Scientist: The target is a bacterial protein with a Knr4/Smi1-like domain, and the binder is a 63-residue minibinder.

Target sequence: MNWVDKLQELGVTPLEGDQFSPLSEDELERLENSVGVAFPDDYRTFLRQFGACDLEEYAVILTEDGSIAPGSFFGDDLAGALNDFSERLPRLVIPINDDGAGNLICISLRPDCFGAICFQSHSVGWDDSLGDEDAAKSATLIRVAPDFGSFICKLVLE

Starting binder: MYLSKREREAIYEILEGMTEEERKELVERLKRRVDETGDPRLYELYLFVEGATYYRPYRAARR

Folding the sequences together gives this model.
């Protein structure tokens, strides 16, 4: 099952109204230009097909410490989210999903882990007293999946 | 963070019926109970309510 089929199985639904509001190619290119890096192909496809959306079914990714449940995916509001969350995330890591309780699911645009999906709890702080704030912020992230498609396919109904 | 979808929706509904000051008081009360009991399930609830109260997402949470 590909990740688009999985999203539909999980009840992907428009965030507002009864129609999805996917990003245009122009909107997507403006976002990529503002970050300075093209987004991974599967995430681009997601933004071009769905945009801001929820999952009707309760789905989680199981971890050693418990489970991570996605909330709402950003879409037309992603530019604002990039700005609002820039101070808490390391460079070239962007928010893609807001779980409703102050936590973020993110996608890495960094060359060494391009496309990787990570999770940041609001309860984990960082200490930049050693002069490497970017490394300190990176340490707040938990690796969840190697790419967006894999992240979606790892979701299980609870 | 181990709250079911039904539990999350119920908690959001309760929080939306409260003022901001009431939500902050609830966070403080939950923190005190966690400190008193050490209950890991209560700690998960506390983190969820604290996050929803102080770290509210860019747009309001959806069901």
């Amino acid at each position: 099952m590909n990740w688009v089929d999985k999203l539909q199985e999980l009840g992907v639904t428009p965030l507002e109204g009864d129609q999805f509001s996917p990003l245009s190619e122009d909107e997507l290119e403006r976002l990529e230009n503002s970050v300075g890096v093209a987004f991974p192909d599967d995430y681009r496809t997601f933004l071009r097909q769905f945009g801001a959306c929820d999952l009707e079914e309760y789905a989680v990714i199981l971890t050693e410490d418990g489970s991570i449940a996605p909330g709402s995916f950003f879409g037309d509001d992603l530019a604002g989210a990039l700005n609002d969350f820039s101070e808490r995330l390391p460079r070239l890591v962007i928010p893609i999903n807001d779980d409703g309780a102050g936590n973020l699911i993110c996608i890495s645009l960094r060359p060494d882990c391009f496309g990787a999906i990570c999770f940041q709890s609001h309860s984990v702080g960082w200490d930049d007293s050693l002069g490497d704030e970017d490394a300190a912020k990176s340490a707040t992230l938990i690796r969840v999946a190697p790419d967006f498609g894999s992240f979606i396919c790892k979701l299980v109904l609870e | 963070m181990y709250l079911s979808k039904r539990e999350r929706e119920a908690i959001y509904e309760i929080l939306e019926g409260m003022t901001e000051e009431e939500r902050k008081e609830l966070v403080e009360r939950l923190k005190r109970r966690v400190d008193e009991t050490g209950d890991p399930r209560l700690y998960e609830l506390y983190l969820f309510v604290e996050g929803a109260t102080y770290y509210r997402p860019y747009r309001a949470a959806r069901r």

What is the site like?

Colleague: It is mostly loops, mixing aromatic residues such as the target's Y58 and F74 with acidic ones such as D77 and D99. All structures and outcomes here are computed predictions, not experimental measurements.

Scientist: What comes of L3->V, near the binder's N-terminus, with L47->Y in helix 3?

Colleague: Predicted binding is about the same. Neither this design nor the start docks in a reliable way, so there are no contacts to compare. The start remains the template, the best design so far.

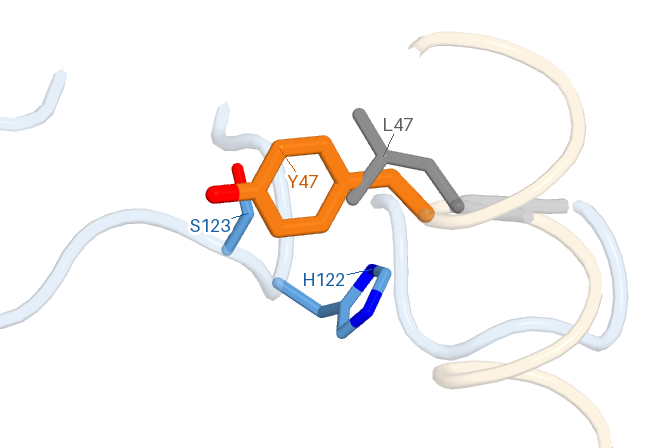
L47->Y near the target's H122 and S123, with the old side chain gray, the new one orange and target residues blue. The close-ups each come from a single predicted structure, whose polar contacts are dashed; the discussion ignores those that don't recur across predictions.

Scientist: And S4->T, in the N-terminal loop?

Colleague: The prediction hardly moves. Threonine adds a methyl group, but the binder's placement is still uncertain, and the template stays.

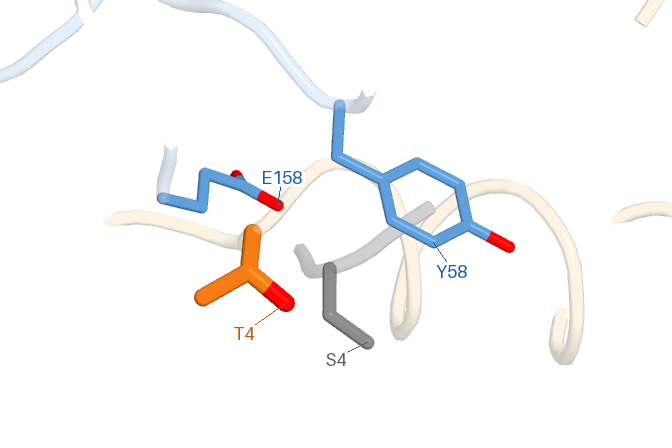
S4->T with the target's Y58 and E158.

Scientist: What about S4->T together with R8->H in helix 1?

Colleague: That is predicted to improve binding, and it becomes the template. The binder now has a defined position, with T4 grazing the target's A69 and E158, and H8 grazing A69 and D99. Since S4->T alone changes little, histidine seems to make the difference, at least alongside T4. Perhaps it fits where the longer arginine cannot.

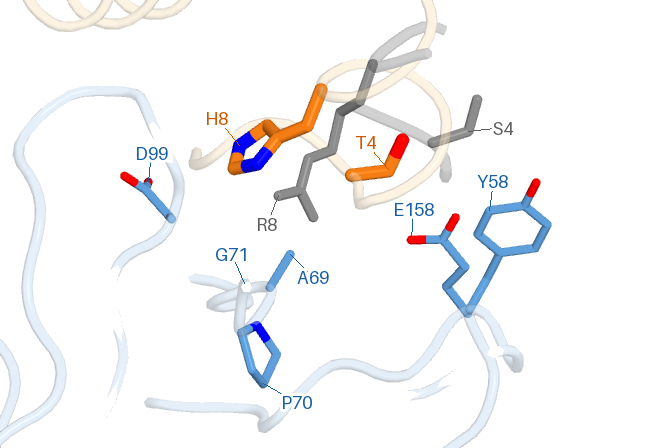
R8->H and S4->T with the target's A69, D99 and E158.

Scientist: Next are Y12->V in helix 1 and Y58->Q in the binder's C-terminal loop.

Colleague: Predicted affinity is higher, so both carry forward. Y12 lies against the target's G100 and hydrogen-bonds to its backbone, whereas valine only brushes it. The binder's Y58 rests on the target's F74 and D77, while glutamine lightly meets D84. The binder's P57 gains contact with the target's F74 and D98. Removing bulky rings may let the loop settle, but neither mutation can be credited separately.

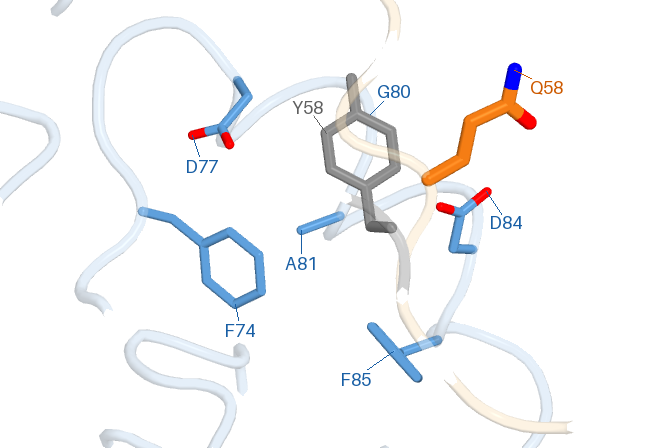
Y58->Q with the target's F74, D77 and D84.

Scientist: How do Y2->F and Y55->L fare, one in each terminal loop?

Colleague: They come out behind in the prediction and are dropped. Y2 hydrogen-bonds to the backbone of the target's D65 and touches G66; phenylalanine, lacking the hydroxyl, makes no lasting contact. L55 still meets the target's H122, though leucine may suit that ring less than tyrosine does. Either mutation could be responsible.

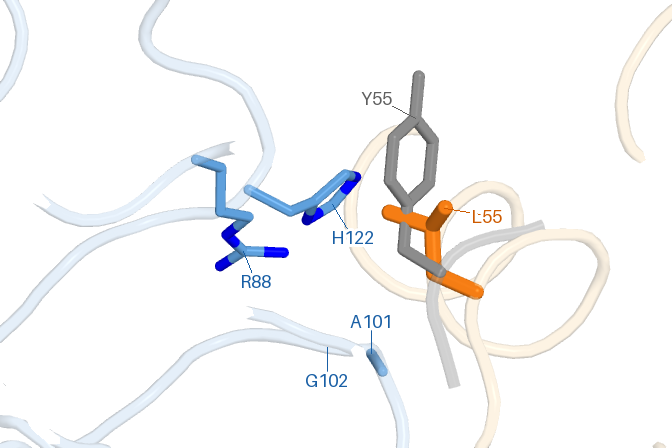
Y55->L with the target's R88 and H122.

Scientist: And Y2->F with Y55->R?

Colleague: This design is predicted to bind far worse than the template, with no dependable docking. It differs from the previous design only at 55, so arginine appears less tolerated than leucine. Its positive charge may be unwelcome near the target's R88.

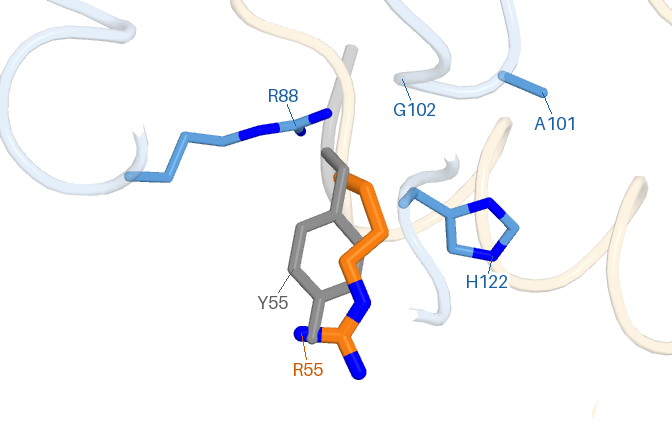
Y55->R with the target's R88 and H122.

Scientist: What does F48->V do in helix 3?

Colleague: The modelled interaction gets stronger, giving a new template. Both side chains touch the target's A101, but contacts shift elsewhere. T4 settles against the target's E158, and K5 and H8 gain hydrogen bonds to the backbones of its A59 and D99, respectively. Meanwhile Y2, R6 and A52 give up contacts with the target's G66, E158 and A101. The smaller side chain plausibly lets the binder reseat.

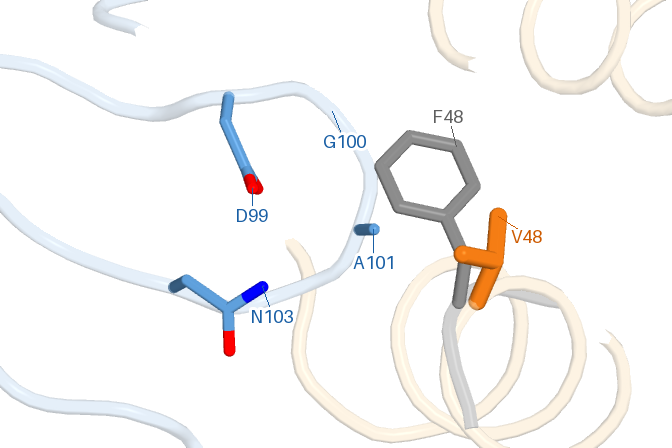
F48->V with the target's G100 and A101.

Scientist: Then K5->M, in helix 1?

Colleague: It is predicted to impair binding, so lysine stays. Methionine still lies against the target's Y58 and A69 and keeps the backbone hydrogen bond to E158. Without lysine's amino group, however, it loses the hydrogen bonds to the backbones of the target's A59 and P70, a likely cause. The binder's R56 also loses its bond to the target's G100.

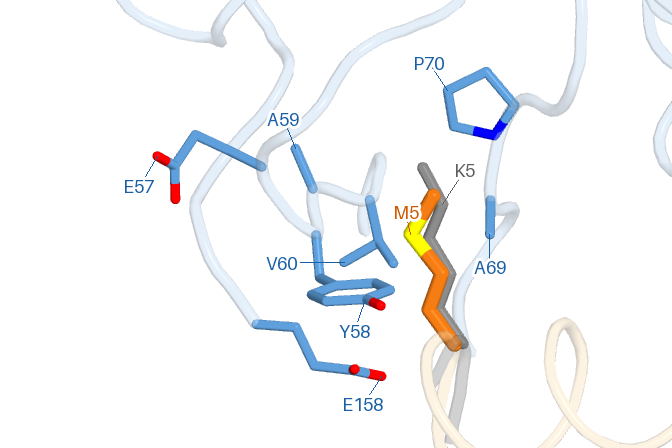
K5->M with the target's Y58, A59, P70 and E158.

Scientist: What about E9->D in helix 1 with P57->G in the C-terminal loop?

Colleague: The pair comes out ahead in the prediction and joins the template. Either acid at 9 rests against the target's Y58. Proline contacts the target's F74, F85 and D98, while glycine only skims D84 and F85. H8 gains packing against the target's D99, but K5 loses its bond to A59, and R56 its hold on G100. Glycine's flexibility might help, though the contacts don't clearly explain the gain.

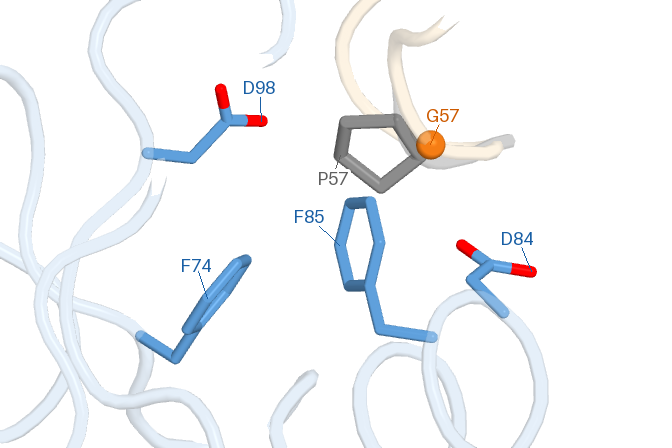
P57->G with the target's F74, D84, F85 and D98.

Scientist: How about K24->R and E25->A in helix 2?

Colleague: Predicted affinity is essentially unchanged, and the template stays. Neither position engages the target before or after, which probably explains why even removing a charge matters little.

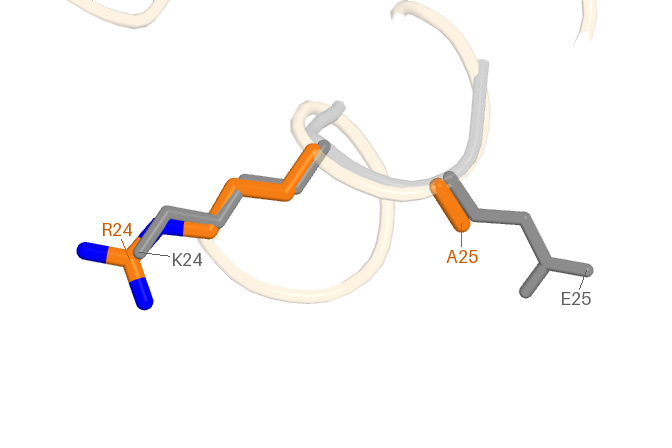
K24->R and E25->A, with no target residue close enough to draw.

Scientist: And Y2->P with L42->V in helix 3?

Colleague: They come out level in the prediction and are not kept. In this template, neither position holds on to the target, nor do the replacements. The binder's L47 slips off the target's S123 without evident cost.

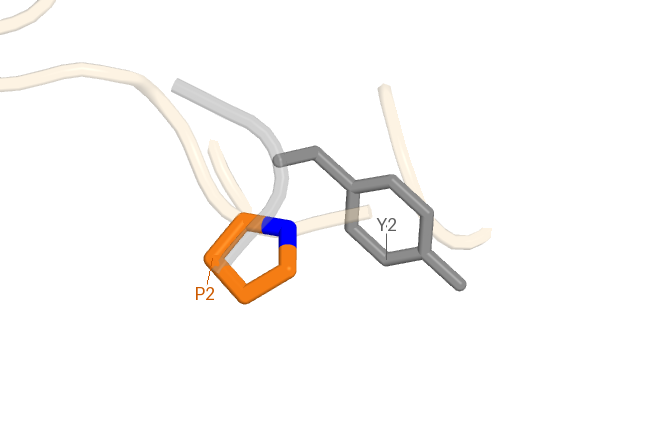
Y2->P, with no target residue within drawing range.

Scientist: What happens with T4->D and, in helix 3, A52->L?

Colleague: Predicted affinity is much lower, and the binder has no clear placement. T4 sits against the target's E158, which could repel aspartate. A52 just reaches the target's G100 and A101, where leucine may lack room. Either could account for the loss, and both are dropped.

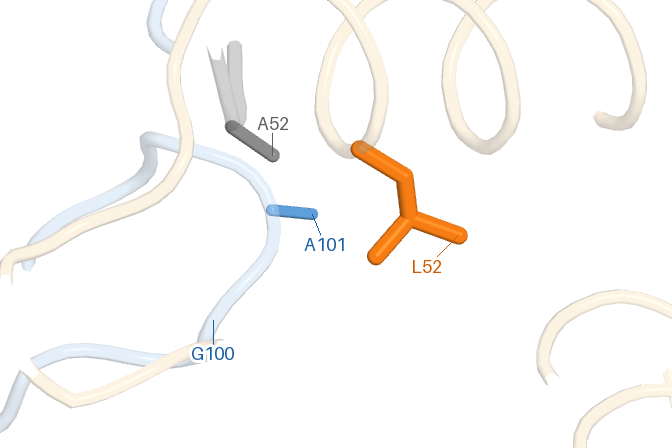
A52->L with the target's G100 and A101.

Scientist: What about K24->R alone?

Colleague: It makes no real difference to predicted binding. Arginine keeps the charge and stays clear of the target. The binder's R56 regains contact with the target's G100, but the template is unchanged.

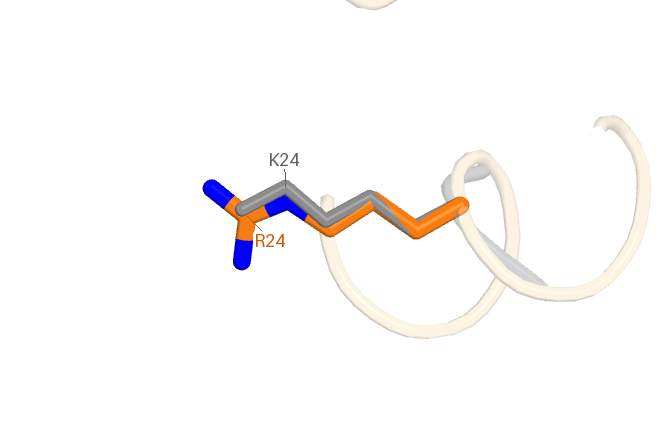
K24->R, with no target residue near enough to show.

Scientist: And Y2->P combined with E25->A?

Colleague: The modelled interaction is about as strong as before. Both positions lack persistent target contacts with either side chain, and neither mutation is adopted.

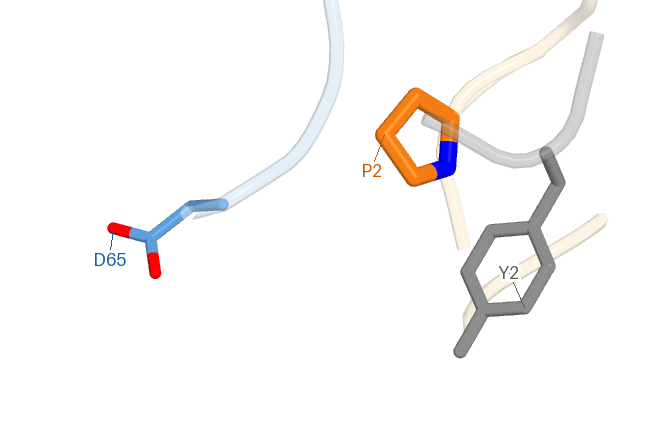
Y2->P with the target's D65.

Scientist: How does L47->F fare with R59->P, in the C-terminal loop?

Colleague: The pair is predicted to impair binding severely, leaving no trustworthy docking, so it is discarded. In the template, R59 forms a salt bridge with the target's D77, hydrogen-bonds to the backbones of S72 and F73, and lies against L15 and F74. Proline has neither the charge nor the reach for that. Phenylalanine could also disturb L47's backbone hydrogen bond to the target's H122 and its fit against S123.

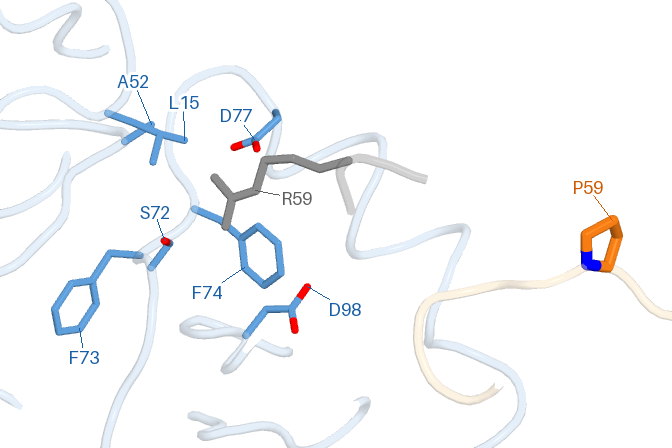
R59->P laid onto the template's pose, with the target's L15, S72, F73, F74 and D77.

Scientist: What about V12->A with L47->I?

Colleague: The modelled interaction gets much weaker, so the template stands. V12 rests on the target's G100, and alanine loses that contact. I47 keeps the backbone bond to the target's H122 and touches both H122 and S123. That points toward position 12, although isoleucine's branching near the backbone could also strain helix 3.

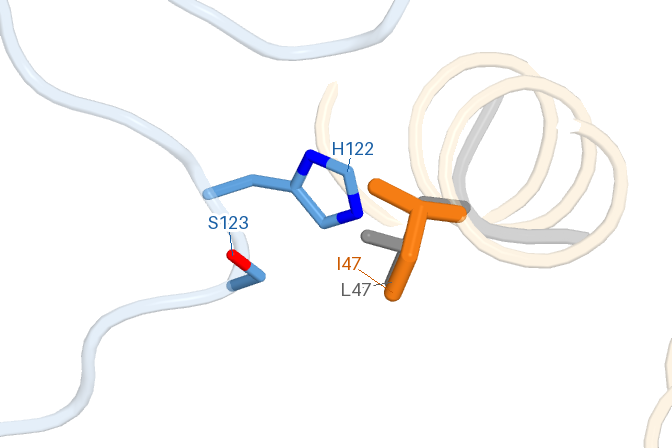
L47->I with the target's H122 and S123.

Scientist: And Y2->P by itself?

Colleague: Predicted binding holds steady, and the template stays. Neither residue makes sustained contact, suggesting that this position now contributes little.

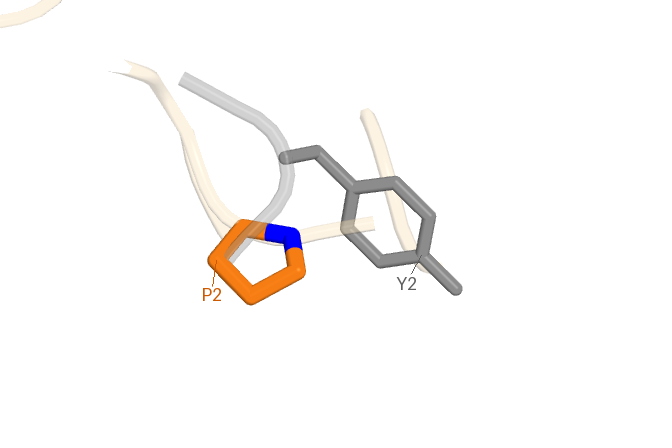
Y2->P, with no target residue close enough to appear.

Scientist: What do E50->R in helix 3 and R59->D do?

Colleague: The design is predicted to bind far worse, and its position becomes uncertain. Both mutations reverse a charge. E50 accepts or shares a hydrogen bond with the target's H122, which arginine may not preserve. Aspartate at 59 cannot form the salt bridge and may be repelled by the target's D77. Their effects can't be separated, and neither is kept.

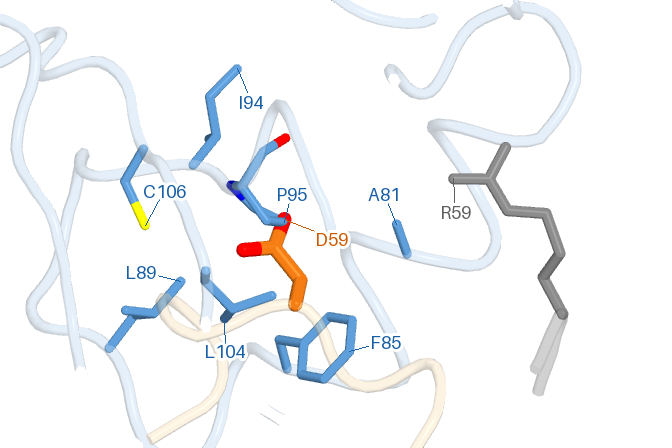
R59->D laid onto the template's pose, with the target's A81, F85 and L89.

Scientist: Which design is best overall?

Colleague: The template carrying S4->T, R8->H, E9->D, Y12->V, F48->V, P57->G and Y58->Q. It is predicted to bind far better than the start, with a confidently modelled interface.

Final binder: MYLTKREHDAIVEILEGMTEEERKELVERLKRRVDETGDPRLYELYLVVEGATYYRGQRAARR

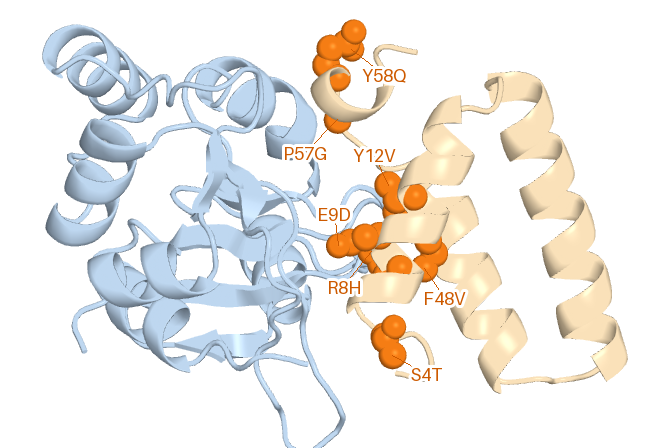
The final complex, with the target pale blue, the binder pale orange and side chains that differ from the start as orange spheres.

Scientist: So what does this target want from a binder?

Colleague: The predictions favor a mostly polar grip from helix 1 and the residue before it. T4 meets the target's E158, K5 and H8 hydrogen-bond to the backbones of its P70 and D99, R6 and D9 lie against its Y58, and V12 covers its G100.

Around the target's H122, they favor leucine at binder position 47, glutamate at 50 and tyrosine at 55, with compact residues at 48 and 52. In the C-terminal loop, they favor G57, Q58 with its backbone bonded to the target's D84, and a long, positive arginine at 59 to pair with its D77.

They argue against methionine at 5, phenylalanine at 48 and arginine at 8 or 55. Less certainly, because the mutations come in pairs, they discourage an acid at 4, alanine at 12, bulk at 52 and replacing L47, E50 or R59. Binder positions 2, 24, 25 and 42 appear tolerant and offer little predicted gain.